An aspartate on a loop of the target, 8-oxo-dGTP diphosphatase from Gammaproteobacteria, offers its charged side chain to the CDR3 of a nanobody. All structures here are modelled, and each edit's effect on binding is judged by computation rather than measured.

Target sequence: MISVVAAIALRDGQVMVARRAIGQRQAGLWEFPGGKVEAGESDAQALARELHEELNVAAIIGEEFARTQYDYADGSIELIGLFTELPDLEYVLSVHDQIDWLPIGHLAMVELAPADVALAQQLMQRFA

Starting nanobody: QVQLVESGGGLVQAGGSLRLSCAASGSILANQNMGWYRQAPGKQRELVAAITYGGSAVYADSVKGRFTLSRDNAKNTVYLQMNSLKPEDTAVYYCNVEALNDYWGQGTQVTVSS

Structure prediction before any mutation:
């Protein structure tokens, strides 16, 4: 099972989601930005690295919100949501073509990557 | 096991049309993005178009307005309608499904003569 970290950035009742750009896997789907935990990394280290790579920001990584599992036909991932504090600025995108801050209840209105759906549902249950 | 079967390639004159199809089979194919890539001789494989399970499609700039990607989720099949074909569209076209790993079909040749 592969560990994947995801940013849960909350601001004024809204959560950040990002749409994957054309040319990337899962192009056109929205996600909580993040990526695979590499050997020797903590979850927080992995998420900080991924946010620097993908958004060019230094983020403050907080406590774990939730863990969810998603089963593909050929293996499983564990998606680990970490509360994340992002600077209030324009991000520099590399693998995404759009950032949105959505009211948490609106997560059901965007097409999320399949692995992110359960985490979004937990966010809506807890905060919306 | 995920299997992908492409069809619909061939030889066509510039300005013509082709329709490619790709049927995916195997367990747990629901909710996966599918798409088409192409590879011309001496070039790297490039994305042509991808479509989400919900029907949202994205297209490479070089094909926007000319190609249309659609899917039939009941049949796990995607269709690429290629109109106004140009010689630079000549390539092997590969179907793709994005599970945890990427799965690829064997490819279908599209040749556009001038």

Numbering runs sequentially along each chain, not by an antibody scheme. Every edit is to the nanobody, and each mutant is compared with the baseline, the best design so far.

## Mutant 1: A99->Y

In CDR3, A99 hydrogen-bonds through its backbone to target R25. What does a tyrosine do here?

Prediction: The mutant ranks far lower. It cannot be placed reliably on the target, perhaps because the rigid ring is too bulky.

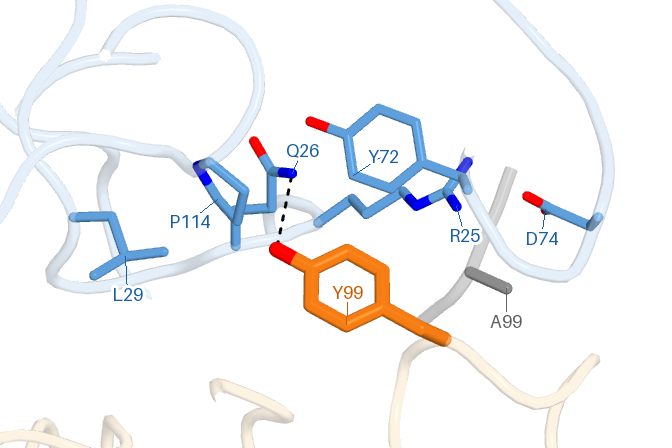
A99->Y near target R25, Y72 and D74, with the old side chain gray, the new one orange and target residues blue. In every panel, a dashed line is a polar contact in that particular model; a bond that most other predictions lack is treated as absent in the text.

## Mutant 2: L100->G

L100 in CDR3 rests against target I2, Y72 and G75, and its backbone bonds to D74. How does glycine compare?

Prediction: Binding is predicted to weaken greatly, and no dependable pose emerges. Glycine removes the hydrophobic side chain and may also loosen the loop.

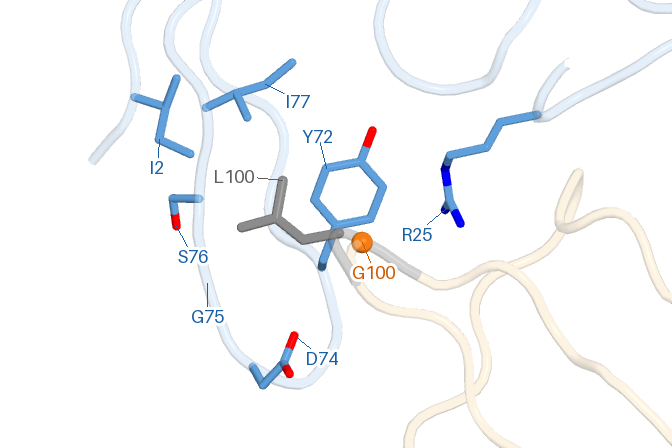
L100->G beside target I2, Y72 and G75.

## Mutant 3: N33->Y

N33 in CDR1 touches target L29 and hydrogen-bonds to the backbone of A27. What follows if it becomes tyrosine?

Prediction: This mutant outperforms in silico and becomes the baseline. Y33 keeps both contacts and also lies against target Q26. Nanobody Y53 gains contacts with target Q26, L29 and P114, although nanobody T52 loses its packing against target E111. The ring probably fills this patch more fully.

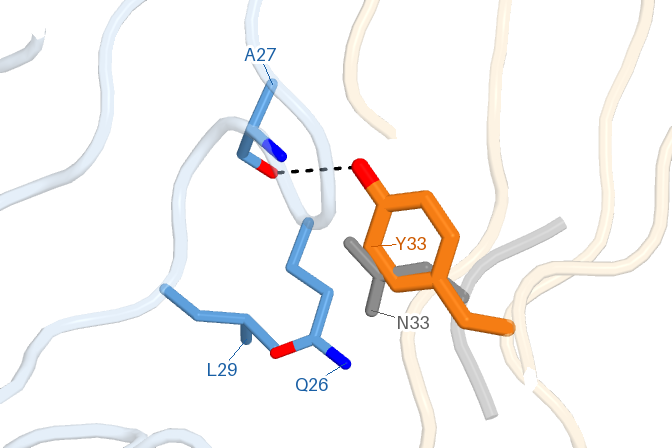
N33->Y with target Q26, A27 and L29.

## Mutant 4: N101->Y

N101 in CDR3 bonds to target D74 through both backbone and side chain. How does tyrosine fare?

Prediction: The ranking is essentially unchanged, and the baseline stays. Y101 keeps only the backbone bond, while nanobody Y53 settles against target Q26. The side-chain bond seems dispensable.

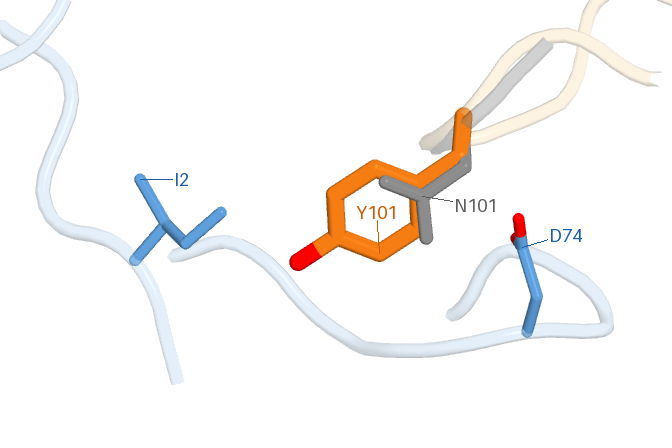
N101->Y near target I2 and D74.

## Mutant 5: Y33->N and T52->D

Y33 contacts target Q26, A27 and L29, while T52 in CDR2 touches target L29 and bonds to E111. What do asparagine and aspartate do together?

Prediction: Predicted affinity is far lower. N33 only grazes the target, D52 puts negative charge beside target E111, and nanobody Y53 and G54 lose hydrogen bonds. Repulsion plausibly compounds the loss of the ring, though T52->D is not tested alone.

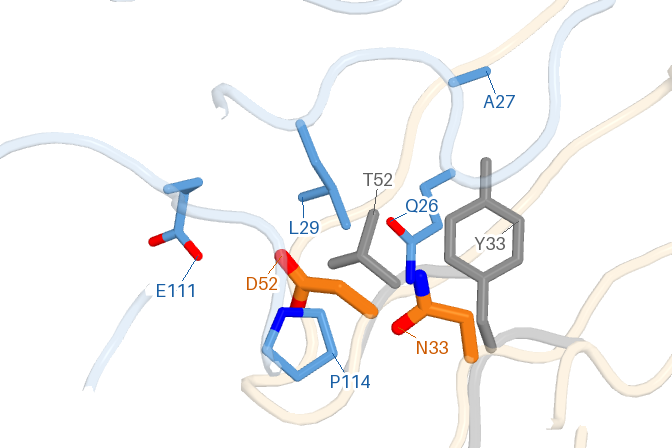
Y33->N and T52->D with target Q26, L29 and E111.

## Mutant 6: A99->L

A99 still offers just its backbone bond to target R25. What happens with leucine?

Prediction: The mutant is predicted to bind more tightly, and the edit is kept. L99 retains the bond and nestles against target Y72 and D74, while nanobody Y53 adds a backbone bond to target E111. Leucine apparently fills space that alanine leaves empty and tyrosine cannot fit.

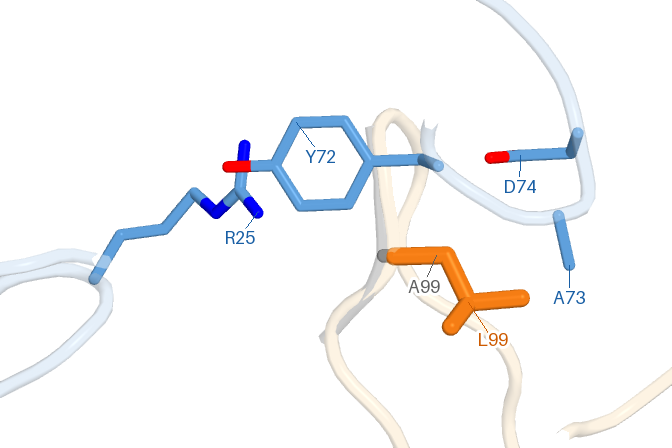
A99->L beside target R25, Y72 and D74.

## Mutant 7: L100->A

L100 touches target I2, Y72 and G75, with backbone bonds here to R25 and D74. How does alanine compare?

Prediction: It ranks lower. A100 loses target I2 and the bond to R25 but keeps the rest, suggesting that a methyl group is too short to span this surface.

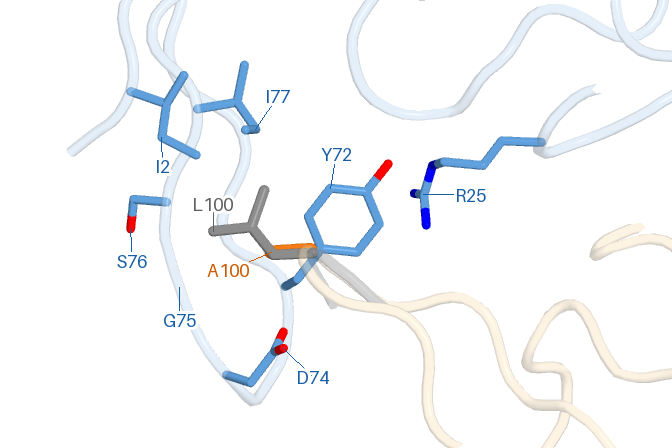
L100->A with target I2, R25 and Y72.

## Mutant 8: Y103->L

Y103 in CDR3 leans on target D74 and hydrogen-bonds to it. What is the effect of leucine?

Prediction: The mutant underperforms badly in silico, with no trustworthy pose. Leucine has neither ring nor hydroxyl, and either loss could matter.

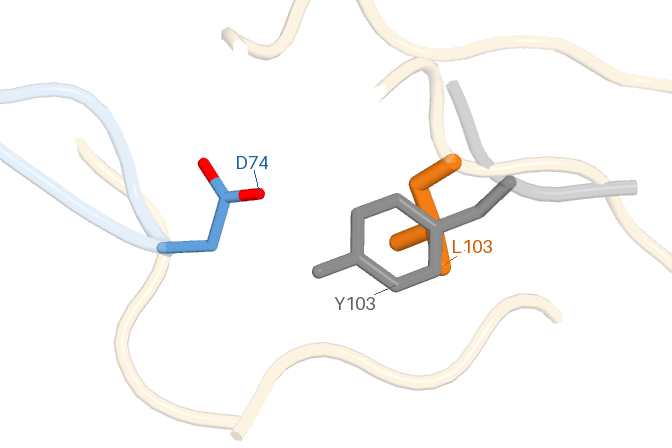
Y103->L near target D74.

## Mutant 9: Y33->F

Y33 lies against target Q26 and L29 and bonds to the A27 backbone. What does removing its hydroxyl do?

Prediction: The edit is predicted to weaken binding. F33 touches the same residues without the hydrogen bond, and nanobody Y53 loses its backbone bond to target E111. The hydroxyl likely helps anchor the ring.

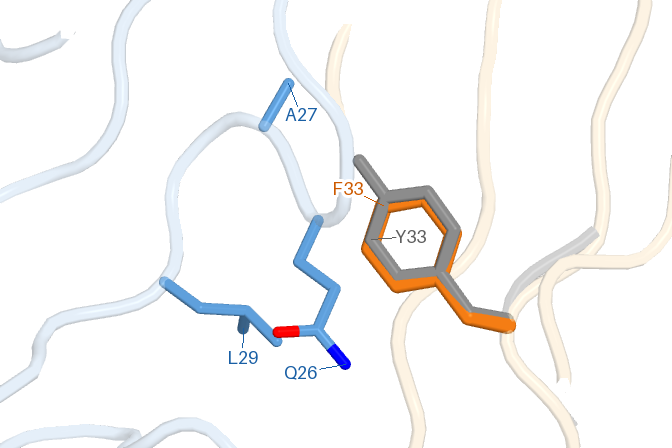
Y33->F with target Q26, A27 and L29.

## Mutant 10: G54->R and N101->Y

The backbone of G54 in CDR2 bonds to target E111, and N101 bonds to target D74. How do arginine and tyrosine fare together?

Prediction: Predicted affinity is higher, and both edits carry forward. The backbone bonds persist, and R54 now lies along target E111. Since N101->Y alone is neutral on an earlier baseline, arginine beside the acidic residue is the likelier cause.

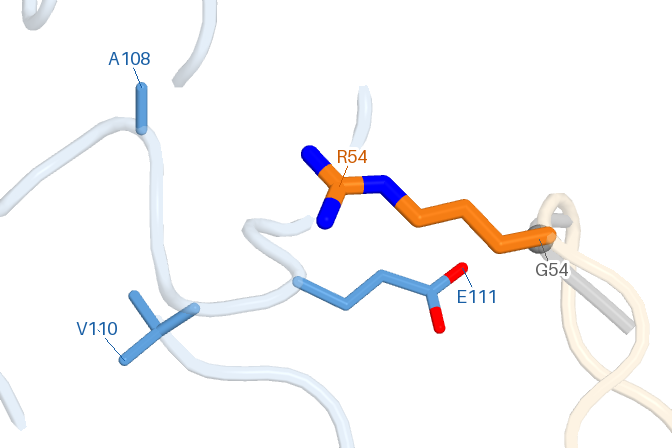
G54->R near target A108, V110 and E111.

## Mutant 11: S27->Y and Y103->R

S27 in CDR1 just brushes target A73, while Y103 holds target D74. What comes of tyrosine and arginine in their places?

Prediction: The pair ranks far lower. Neither new residue keeps a stable target contact, and nanobody L99 loses its hold on target R25 and D74, despite new polar contacts from nanobody R54 and E98. Given mutant 8, losing Y103 is the main suspect.

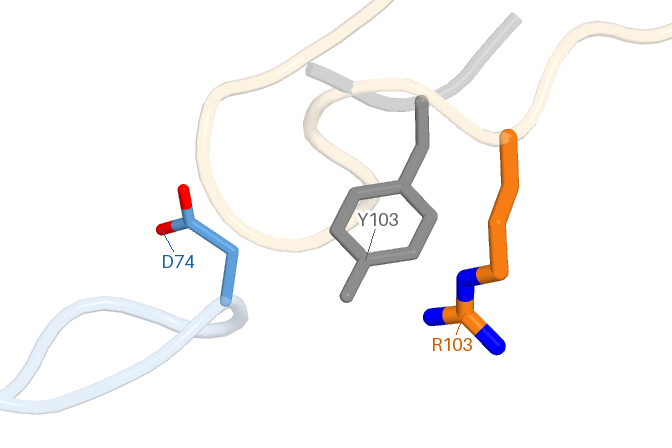
Y103->R beside target D74.

## Mutant 12: E98->Q

E98 in CDR3 sits against target R25 and bonds to the Q26 backbone. Does its charge matter?

Prediction: Predicted affinity is about level, so E98 stays. Q98 loses the contact with target R25 but keeps the hydrogen bond, suggesting that the charge adds little.

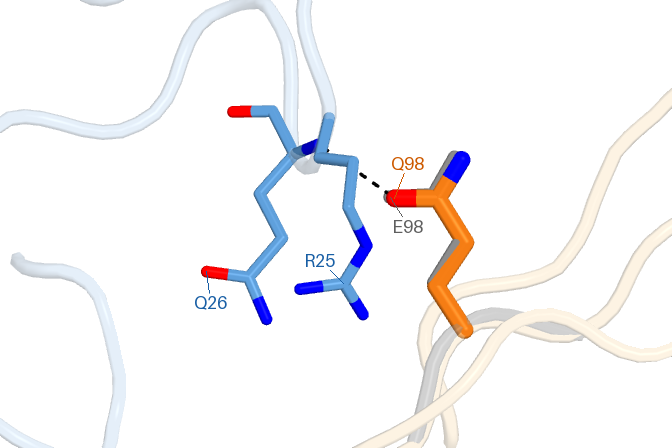
E98->Q with target R25 and Q26.

## Mutant 13: L99->E and Y101->F

L99 contacts target R25, Y72 and D74, and Y101 makes a backbone bond to target D74. How do glutamate and phenylalanine compare?

Prediction: This mutant is predicted to bind more weakly. Those contacts survive, and new ones form, including a bond from E99 to the backbone of target A73. However, E99 brings negative charge close to target D74, which may outweigh the gains. The share due to F101 is unknown.

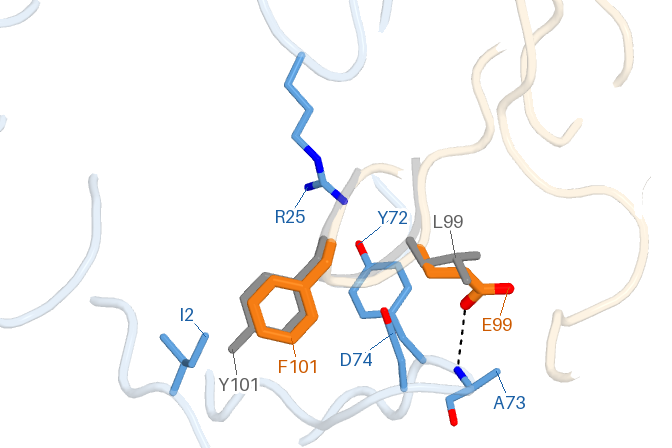
L99->E and Y101->F near target Y72, A73 and D74.

## Mutant 14: L100->A

With R54 and Y101 in the baseline, L100 still meets target I2, Y72, G75 and D74. What does alanine do now?

Prediction: It ranks far lower. Again A100 fails to reach target I2, but the contacts do not explain why the penalty is larger this time.

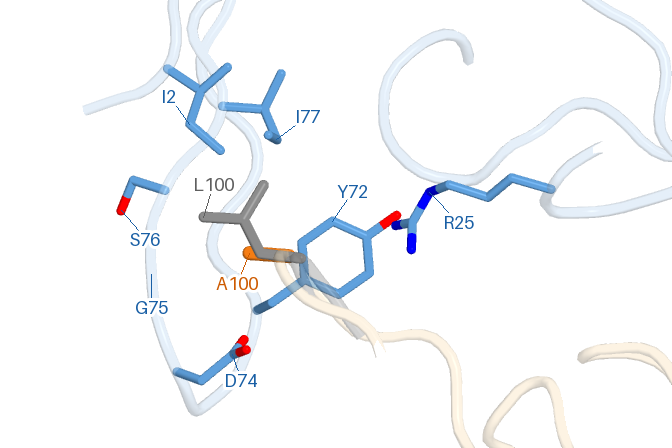
L100->A beside target I2, Y72 and G75.

## Mutant 15: Y33->H and Y53->G

Y33 meets target Q26, A27 and L29, while Y53 in CDR2 meets target Q26, L29, E111 and P114. What happens with histidine and glycine?

Prediction: The mutant underperforms in silico. H33 preserves that position's contacts, but G53 keeps only the backbone bond to target E111, against which nanobody T52 now rests. The missing Y53 ring is the likelier cause, though the edits are not separated.

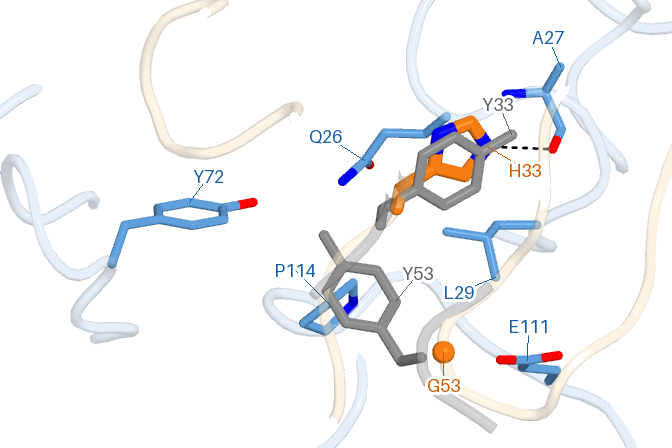
Y33->H and Y53->G with target Q26, L29, E111 and P114.

## Mutant 16: L100->H

L100 covers the surface formed by target I2, Y72 and G75. How does histidine do there?

Prediction: Binding is predicted to be much weaker, with no reliable pose. A polar ring probably suits this largely nonpolar patch poorly.

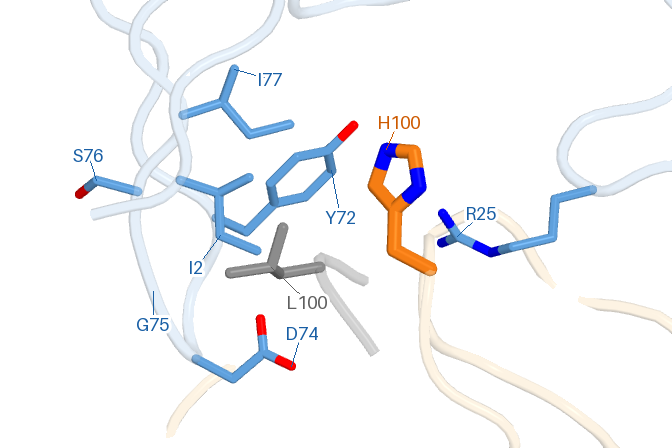
L100->H laid onto the earlier design's pose, near target I2, Y72 and G75.

## What the target wants

The best design carries N33->Y, G54->R, A99->L and N101->Y, and ranks far higher than the start, with a confidently modelled interface.

Final nanobody: QVQLVESGGGLVQAGGSLRLSCAASGSILANQYMGWYRQAPGKQRELVAAITYRGSAVYADSVKGRFTLSRDNAKNTVYLQMNSLKPEDTAVYYCNVELLYDYWGQGTQVTVSS

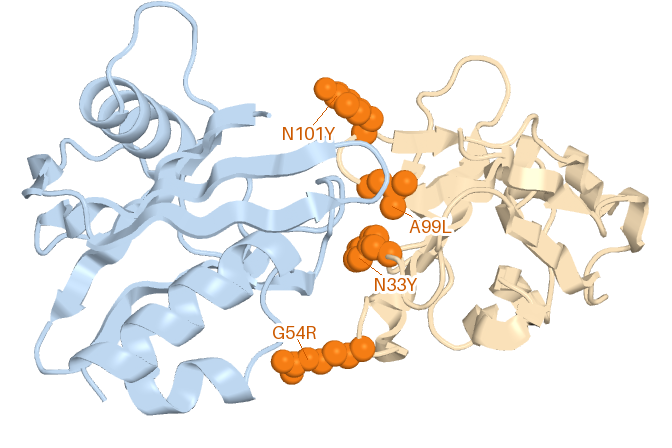
The final complex, with the target pale blue, the nanobody pale orange and side chains that differ from the start as orange spheres.

The predictions favor a CDR3 that surrounds target D74 and covers the neighboring Y72 and I2, using leucines at nanobody positions 99 and 100 and tyrosine at 103. Positions 98 and 101 tolerate edits that preserve their bonds involving backbone atoms.

In CDR1 and CDR2, they favor tyrosines at 33 and 53 that both cover and hydrogen-bond to the target stretch from Q26 to L29. Near target E111, the likely preferences are neutral threonine at 52 and arginine at 54.

They disfavor a small or polar residue at 100, a bulky ring at 99, and the loss of Y103 or the Y33 hydroxyl. Acidic side chains beside target D74 or E111 also look best avoided, although that evidence comes from paired edits.